Engineer: The target is a metacaspase-9-like protein from the cotton plant Gossypium hirsutum, possibly only one domain of it. Metacaspases are cysteine proteases that cut after arginine or lysine.
Target sequence: MATECKKRAVLVGCNYPNTINELSGCVNDVKAMREMIVSRFGFDSENVELLTDEPESTYKPTRANIMAELKKMVVAAKEGDVLLFHFSGHGIVHRIDPHQPPNEGEAIVPCDLNPIFDVDLGQLIQQLPSGSSFTMISDSCHSGGLIDKSKEQIGPHSTLKGYSTTC
Starting nanobody, 120 residues: EVQLVESGGGLVQPGGSLRLSCTTSTSDLIFFLFGWYRQAPGKQRELVASINVRKNTKYADSMKGRFTISRDNARNTVFLEMNNLTTEDTAVYYCNARRTIRNSDAPDYWGQGTQVTVSS

In silico complex, binder last:
Amino acid sequence: MATECKKRAVLVGCNYPNTINELSGCVNDVKAMREMIVSRFGFDSENVELLTDEPESTYKPTRANIMAELKKMVVAAKEGDVLLFHFSGHGIVHRIDPHQPPNEGEAIVPCDLNPIFDVDLGQLIQQLPSGSSFTMISDSCHSGGLIDKSKEQIGPHSTLKGYSTTC
Amino acid sequence: EVQLVESGGGLVQPGGSLRLSCTTSTSDLIFFLFGWYRQAPGKQRELVASINVRKNTKYADSMKGRFTISRDNARNTVFLEMNNLTTEDTAVYYCNARRTIRNSDAPDYWGQGTQVTVSS
């Protein structure tokens, strides 16, 4: 019987290649996160799932695939486990009134453009056992895609356990 | 760049109905809050209705119940159905798309407008 607490991660990078929404740093950010958590934070590589929308990837970070990996991680979780979800890609705010301050939810945008809303994630994490922790890091690489016409910008980076950079 | 083209305006008698259409040049509508605005002669442009990615809607108080905004993502089109029109609804109606991407500095996109004239 294993009594040791486990560290598990789902890392998702979406660059949206060959689309008007293309970014240029999100895949690299999650690869760097994977290296860091395996080398410095005690994650076993077998417990880290990496999904990217690189052309050669056979398991793309669609909404369905991301939710499936998160569910697997949540179902496997035990008391004391440390869970990390890192998403790098576009985020949206789904406000209804453009003239009111935001009091709206947020969503992340998978490679198939089917958003995952904050409420969807909340429903999933309600299944976690007492004593486990779930950290979400969400950032967007601010590189200028064709949509905004701006030059590459450095996106925010978050360290493990310190941040929620909800887009 | 996103281009918006309005259509469906025209002359209508009081009590009549019109359906305005706004066709977009992009298929990634999830990144946009869409709205219809109107501007009567000598007045400021005002929000009529808006619709977000989850298809939640908001209406200016004076239009609620008479106007309906909708979006057809498959056809890249946003609609405004206007019923029980009065002369006070005479205006140029504009389609607006606002990016909802966090940390985006892209400007709003506007159509050229379509004239609605309510006159007996």
What does the site look like?

Analyst: Numbering runs sequentially along each chain. The target offers strand residues G91, I92, V93, E106 and V109, flanked by loops holding T19 to N21, H94 to H99, L113, P115 and F117. So it is a greasy surface with exposed backbone and two acidic spots, D97 and E106. On the binder, F31 and I30 cover the hydrophobic patch, N52 and S50 bond to target backbone, and K58 and R102 pair with D97 and E106. All of this is modelled: the structures are computed, and binding changes are judged from a predicted interface, never at the bench. Each variant is compared with the parent, the best design so far.

Engineer: Take N56D/K58Y, both in CDR2. In the parent, N56 only grazes the target's I96, while K58 lies against D97 and forms a salt bridge with it.

Analyst: The pair is predicted to be neutral, so the parent stays. D56 still just grazes I96. Y58 loses the salt bridge but rests on both I96 and D97, and that broader aromatic contact may compensate for the lost charge pairing.

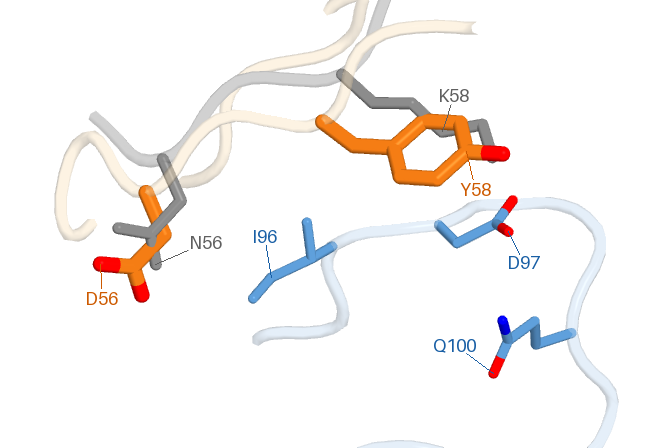
Close-up of K58Y and N56D near target residues I96 and D97, with the old side chains gray, the new ones orange and the target blue. Throughout, dashed lines are the polar contacts of just the one model drawn; the description keeps to bonds found in a majority of the models.

Engineer: What about R54K/T57I, also in CDR2? R54 sits against H94 and F117; T57 has only a faint touch on I96.

Analyst: These replacements are expected to be harmless, with no real change in affinity, and the parent is kept. K54 holds the same two neighbours, probably because it keeps the positive charge and a long chain. I57 has no lasting contact.

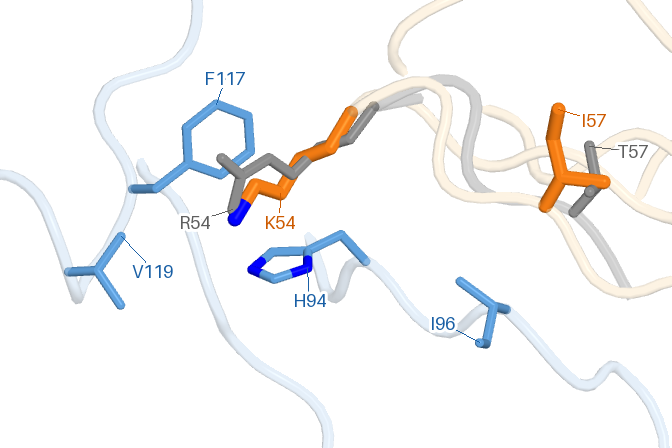
Close-up of R54K and T57I near target residues H94, I96 and F117.

Engineer: Now I30L/N52D. I30, in CDR1, contacts V109, L113 and P115. N52, in CDR2, hydrogen-bonds to the backbone of H94 and touches I96.

Analyst: This variant is predicted to bind much worse, and the parent stands. The model cannot place either new side chain reliably, so the contacts don't explain the drop or say which replacement matters more.

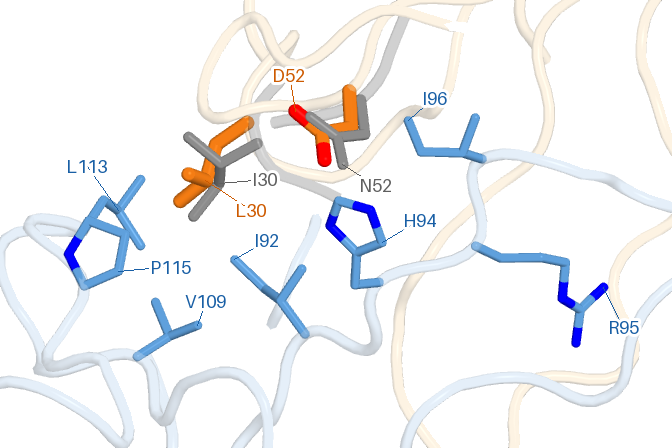
Close-up of I30L and N52D near target residues H94, I96, V109, L113 and P115.

Engineer: N52L/R102Y keeps I30 and changes N52 differently. R102, in CDR3, pairs with E106 and shares a backbone-to-backbone hydrogen bond with G91.

Analyst: Affinity is expected to be reduced, though less drastically than in the previous variant. The parent remains. Neither new residue is placed with confidence. A likely factor is that leucine lacks asparagine's polar group and tyrosine lacks the positive charge that suits E106.

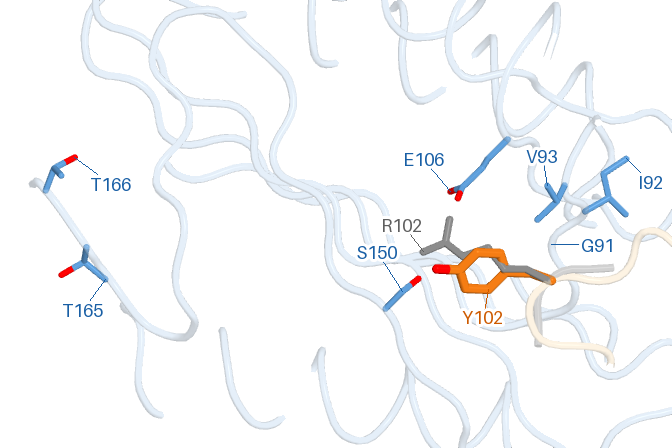
Close-up of R102Y near target residues G91, V93 and E106.

Engineer: And N52A/N103L? N103, in CDR3, merely brushes S140 and H142.

Analyst: The combination is predicted to be strongly deleterious, so it is not carried forward. Again the new side chains have no dependable position. Alanine cannot replace asparagine's side-chain hydrogen bond, which may contribute, but the effect of N103L cannot be separated out.

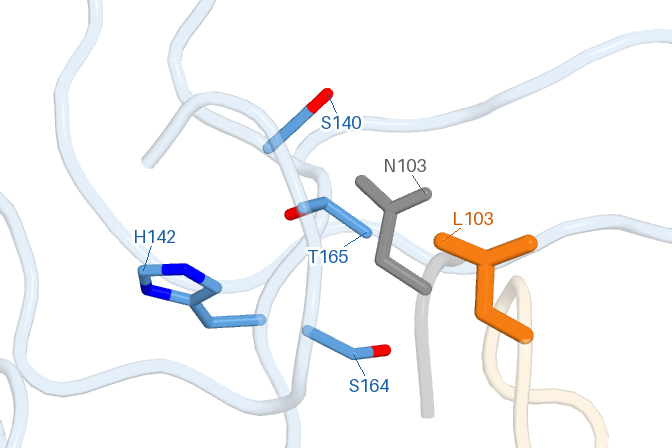
Close-up of N103L near target residues S140 and H142.

Engineer: D28E/I30V makes two small changes in CDR1. D28 hydrogen-bonds to N21, and I30 has the contacts described earlier.

Analyst: It is predicted to be beneficial and becomes the new parent. E28 keeps the bond to N21 and also reaches L113, plausibly because its side chain is longer. V30 keeps only P115. Elsewhere, the binder's R99 gains a hydrogen bond to N21. The gain belongs to the pair, not to either replacement alone.

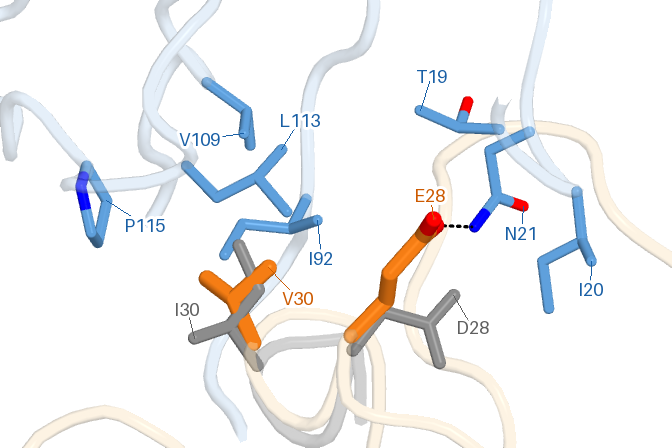
Close-up of I30V and D28E near target residues N21, V109, L113 and P115.

Engineer: From that parent, try E28N/N52D. E28 bonds to N21 and touches L113; N52 bonds to the backbone of H94.

Analyst: The new variant is predicted to bind worse, and the parent holds. N28 keeps the N21 bond but loses L113, in line with its shorter side chain. D52 rests on I96 without the backbone bond. R99 also lets go of N21.

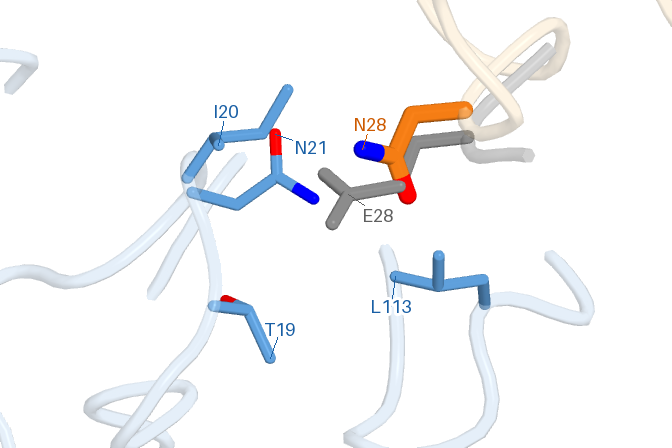
Close-up of E28N near target residues T19, I20, N21 and L113.

Engineer: F31M/S50G/I101V touches three loops. F31 covers N21, H90, I92, V109 and L113; S50 bonds to the backbone of I96; I101 sits on H90.

Analyst: Together they are predicted to be harmful, leaving the parent in place. M31 misses L113, G50 barely meets I96, and V101 has only glancing contacts. Glycine has no side chain to make the old hydrogen bond, which probably costs something, but the three effects remain tangled.

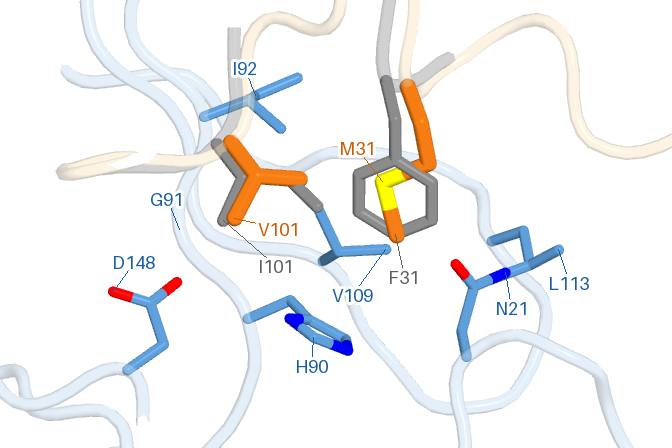
Close-up of F31M and I101V near target residues N21, H90, I92, V109 and L113.

Engineer: L33F/N52Y puts two aromatics in the middle. L33, in CDR1, nestles against I96 and P98, while N52 bonds to the backbone of H94.

Analyst: Expect reduced affinity; the parent is unchanged. F33 moves to V93, and Y52 lies on R95 without N52's backbone bond. S50 loses its bond to I96 and K58 its contact with D97. The added bulk may be disturbing the neighbouring contacts.

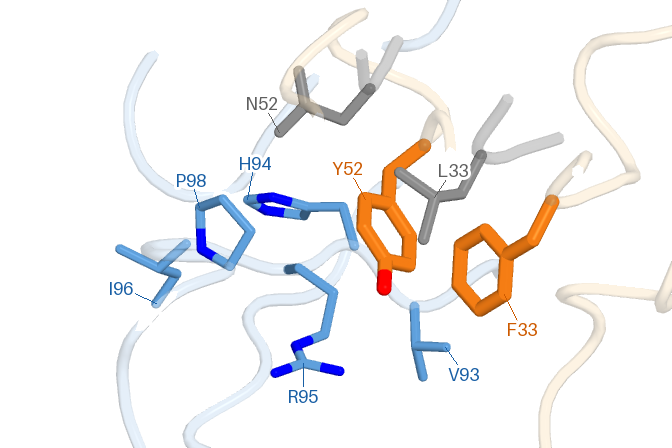
Close-up of L33F and N52Y near target residues V93, H94, R95, I96 and P98.

Engineer: Next, V53I/R102K/N103G. V53, in CDR2, touches F117. R102 forms its salt bridge with E106, bonds to S138 and contacts G91 through both backbone and side chain. N103 has no lasting contact.

Analyst: This one is predicted to enhance affinity, so it replaces the parent. K102 gives up S138 but keeps the salt bridge and the backbone bond, and adds contacts with V93 and E106. Retaining the positive charge probably matters. I53 only skims F117, and G103 touches nothing steadily. The three shares cannot be divided.

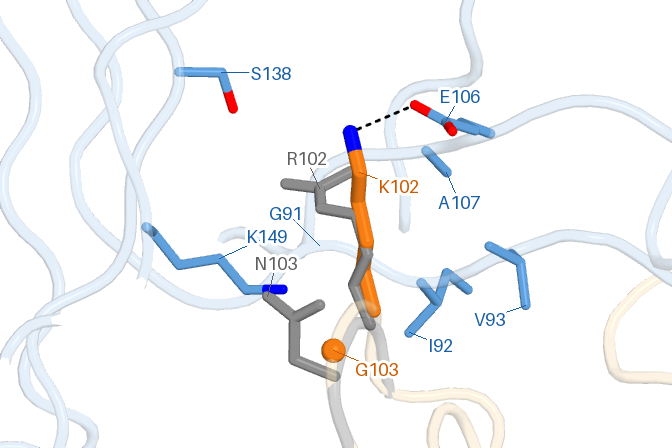
Close-up of R102K and N103G near target residues G91, V93, E106 and S138.

Engineer: How does E28D/F31M do in the new parent? E28 now contacts T19, I20 and L113, and bonds to N21 and to the backbone of I20 and N21. F31 is as before.

Analyst: Much worse, according to the predictions, so the parent stays. D28 keeps I20 and the N21 side-chain bond but loses the rest. M31 loses I92 and L113. The shorter acid and the missing aromatic ring are both plausible causes.

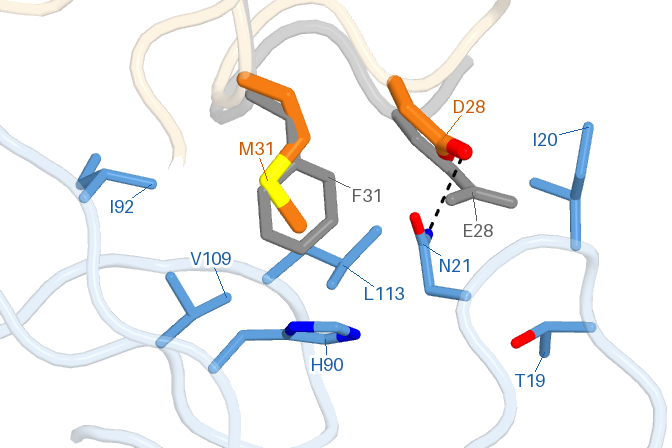
Close-up of F31M and E28D near target residues T19, I20, N21, I92 and L113.

Engineer: E28N/N52Y revisits two familiar positions. N52 now bonds to the backbone of R95.

Analyst: A strongly deleterious effect is predicted, and the parent survives. N28 only grazes I20, N21 and L113. Y52 leans on H94 but lacks the backbone bond. Losing polar contacts at both positions likely hurts, though the pair does not show which loss weighs more.

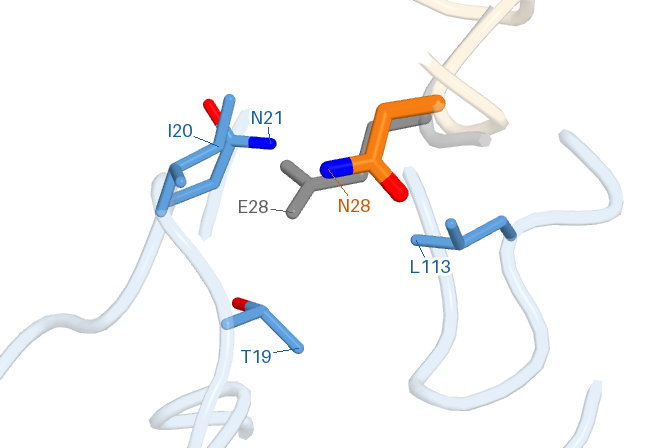
Close-up of E28N near target residues T19, I20, N21 and L113.

Engineer: Then N56T/K102D. N56 rests on I96, and K102 has its salt bridge with E106 and backbone bond to G91.

Analyst: Affinity is expected to fall sharply, so the parent is retained. T56 still covers I96 and adds E104. D102 keeps only V93. Its negative charge probably repels E106, where lysine attracts it.

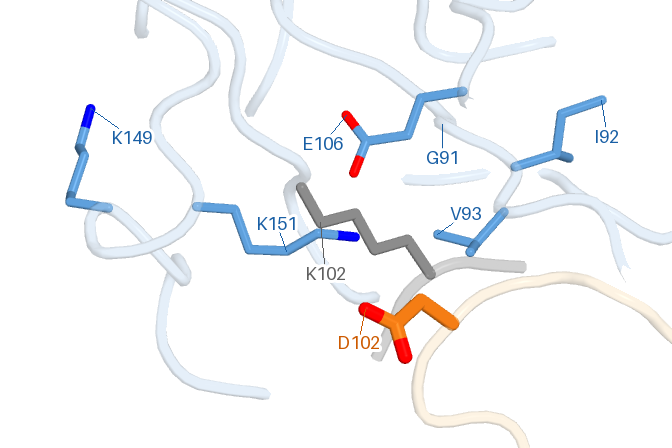
Close-up of K102D near target residues G91, V93 and E106.

Engineer: N56E/T100I again changes N56, this time alongside T100, whose backbone bonds to the backbone of V93 in CDR3's central stretch.

Analyst: The replacements are predicted to be helpful, and this variant is the new parent. E56 keeps I96 and gains a hydrogen bond to H94. I100 keeps the backbone bond and adds I92 and R95, as a larger hydrophobic side chain plausibly would. Credit is shared.

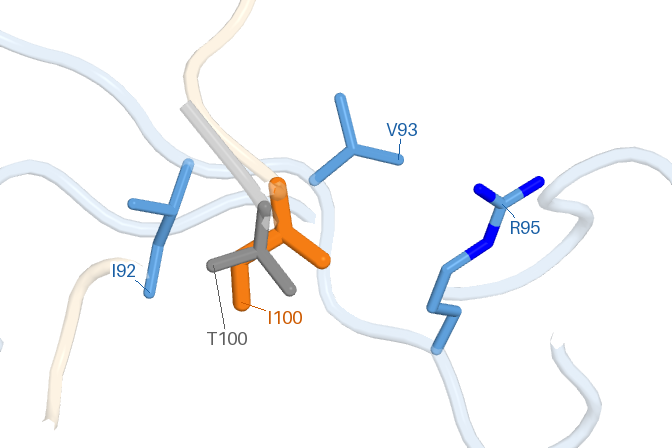
Close-up of T100I near target residues I92, V93 and R95.

Engineer: F31H/R99I swaps F31, with its five neighbours, and R99, which bonds to N21.

Analyst: It is predicted to bind far worse, and the parent stands. H31 reaches only V109 and L113; I99 touches I92 but loses the N21 bond. Histidine is smaller and more polar than phenylalanine, a likely handicap on this greasy patch.

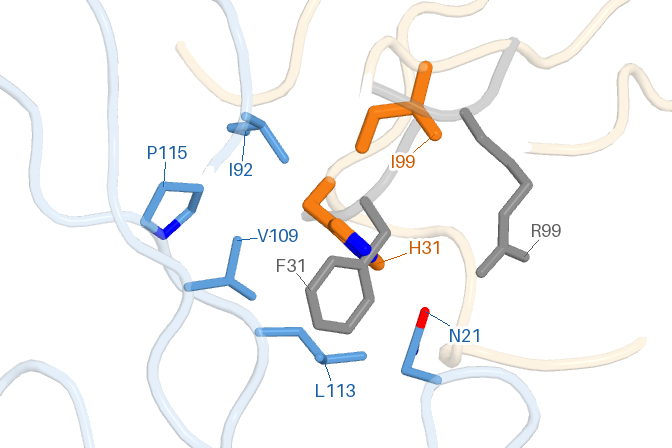
Close-up of F31H and R99I near target residues N21, I92, V109 and L113, with the old binder laid onto the new pose.

Engineer: What of L33R/P107I? L33 contacts R95, I96 and P98; P107, late in CDR3, has no steady contact.

Analyst: No meaningful change is predicted, so the parent is kept. R33 holds only I96, and I107 remains free of the target. The binder's pose shifts: Y37 loses H99, while N52 gains a bond to the backbone of H94 and I53 meets F117. These gains may offset the losses.

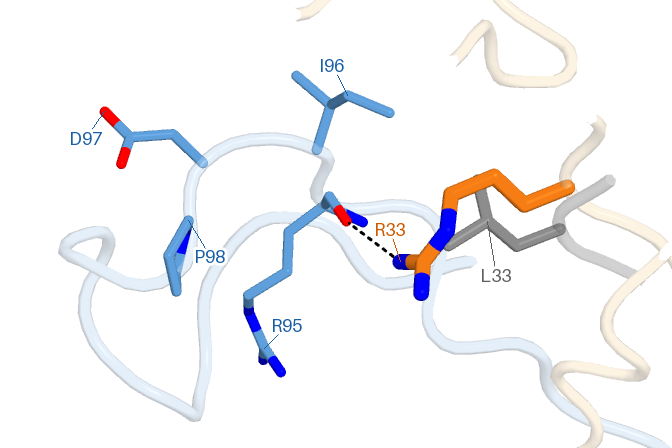
Close-up of L33R near target residues R95, I96 and P98.

Engineer: L33R/A106P/P107I adds one replacement to that set. A106 also lacks steady contact.

Analyst: Again the prediction is neutral, and the parent stays. R33 keeps I96 alone, and P106 and I107 touch nothing lasting. Since the outcome matches that of the variant without A106P, the extra proline looks harmless in this setting.

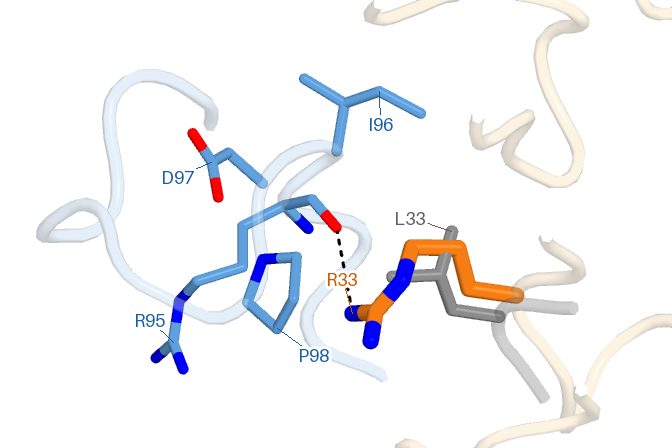
Close-up of L33R near target residues R95, I96 and P98.

Engineer: And E28R/N52R? E28 still bonds to N21 and the backbone of I20; N52 touches H94 and bonds to the backbone of R95.

Analyst: This is predicted to be severely harmful, and the parent is unchanged. Neither arginine is placed reliably, so the contacts offer little explanation. Reversing the charge at 28 and adding one near the target's R95 may both be unfavourable.

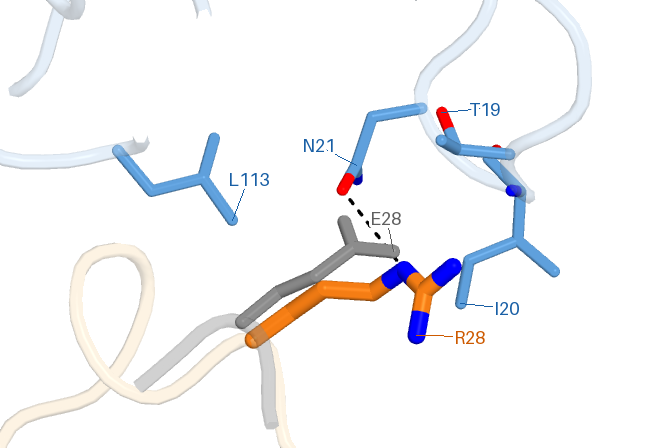
Close-up of E28R near target residues T19, I20, N21 and L113.

Engineer: Which design is best overall, then?

Analyst: The N56E/T100I variant, which also carries D28E/I30V and V53I/R102K/N103G. It is predicted to bind much better than the starting design, with moderate confidence in its interface.
Final sequence: EVQLVESGGGLVQPGGSLRLSCTTSTSELVFFLFGWYRQAPGKQRELVASINIRKETKYADSMKGRFTISRDNARNTVFLEMNNLTTEDTAVYYCNARRIIKGSDAPDYWGQGTQVTVSS

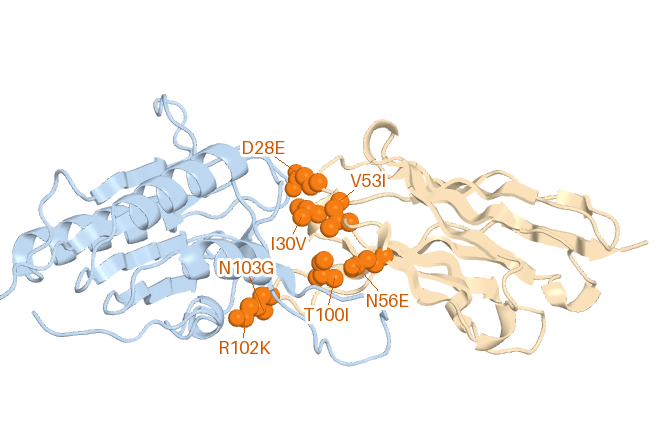
The whole final complex, with the target pale blue, the binder pale orange and the side chains that differ from the start shown as orange spheres.

Engineer: What does this target want from a binder?

Analyst: The predictions favor asparagine at 52, bonding to the backbone of H94 or R95. Aspartate, leucine, alanine, tyrosine and arginine all appear in losing variants, though always with another replacement. At 31 they favor phenylalanine over methionine or histidine, to cover the patch around I92, V109 and L113. At 28, glutamate suits N21 and its neighbours better than the shorter or positively charged options tried, but those also came in combinations.

Position 102 wants a positive charge facing E106: lysine and arginine both serve, while tyrosine and especially aspartate arrive with losses. Isoleucine at 100 and glutamate at 56 are promising, but only as a pair. Positions 33, 54 and 58 look more forgiving, since arginine, lysine and tyrosine respectively are tolerated there, although phenylalanine at 33 accompanies a loss. The main things to avoid are negative charge at 102, loss of the aromatic at 31 and any casual change to N52.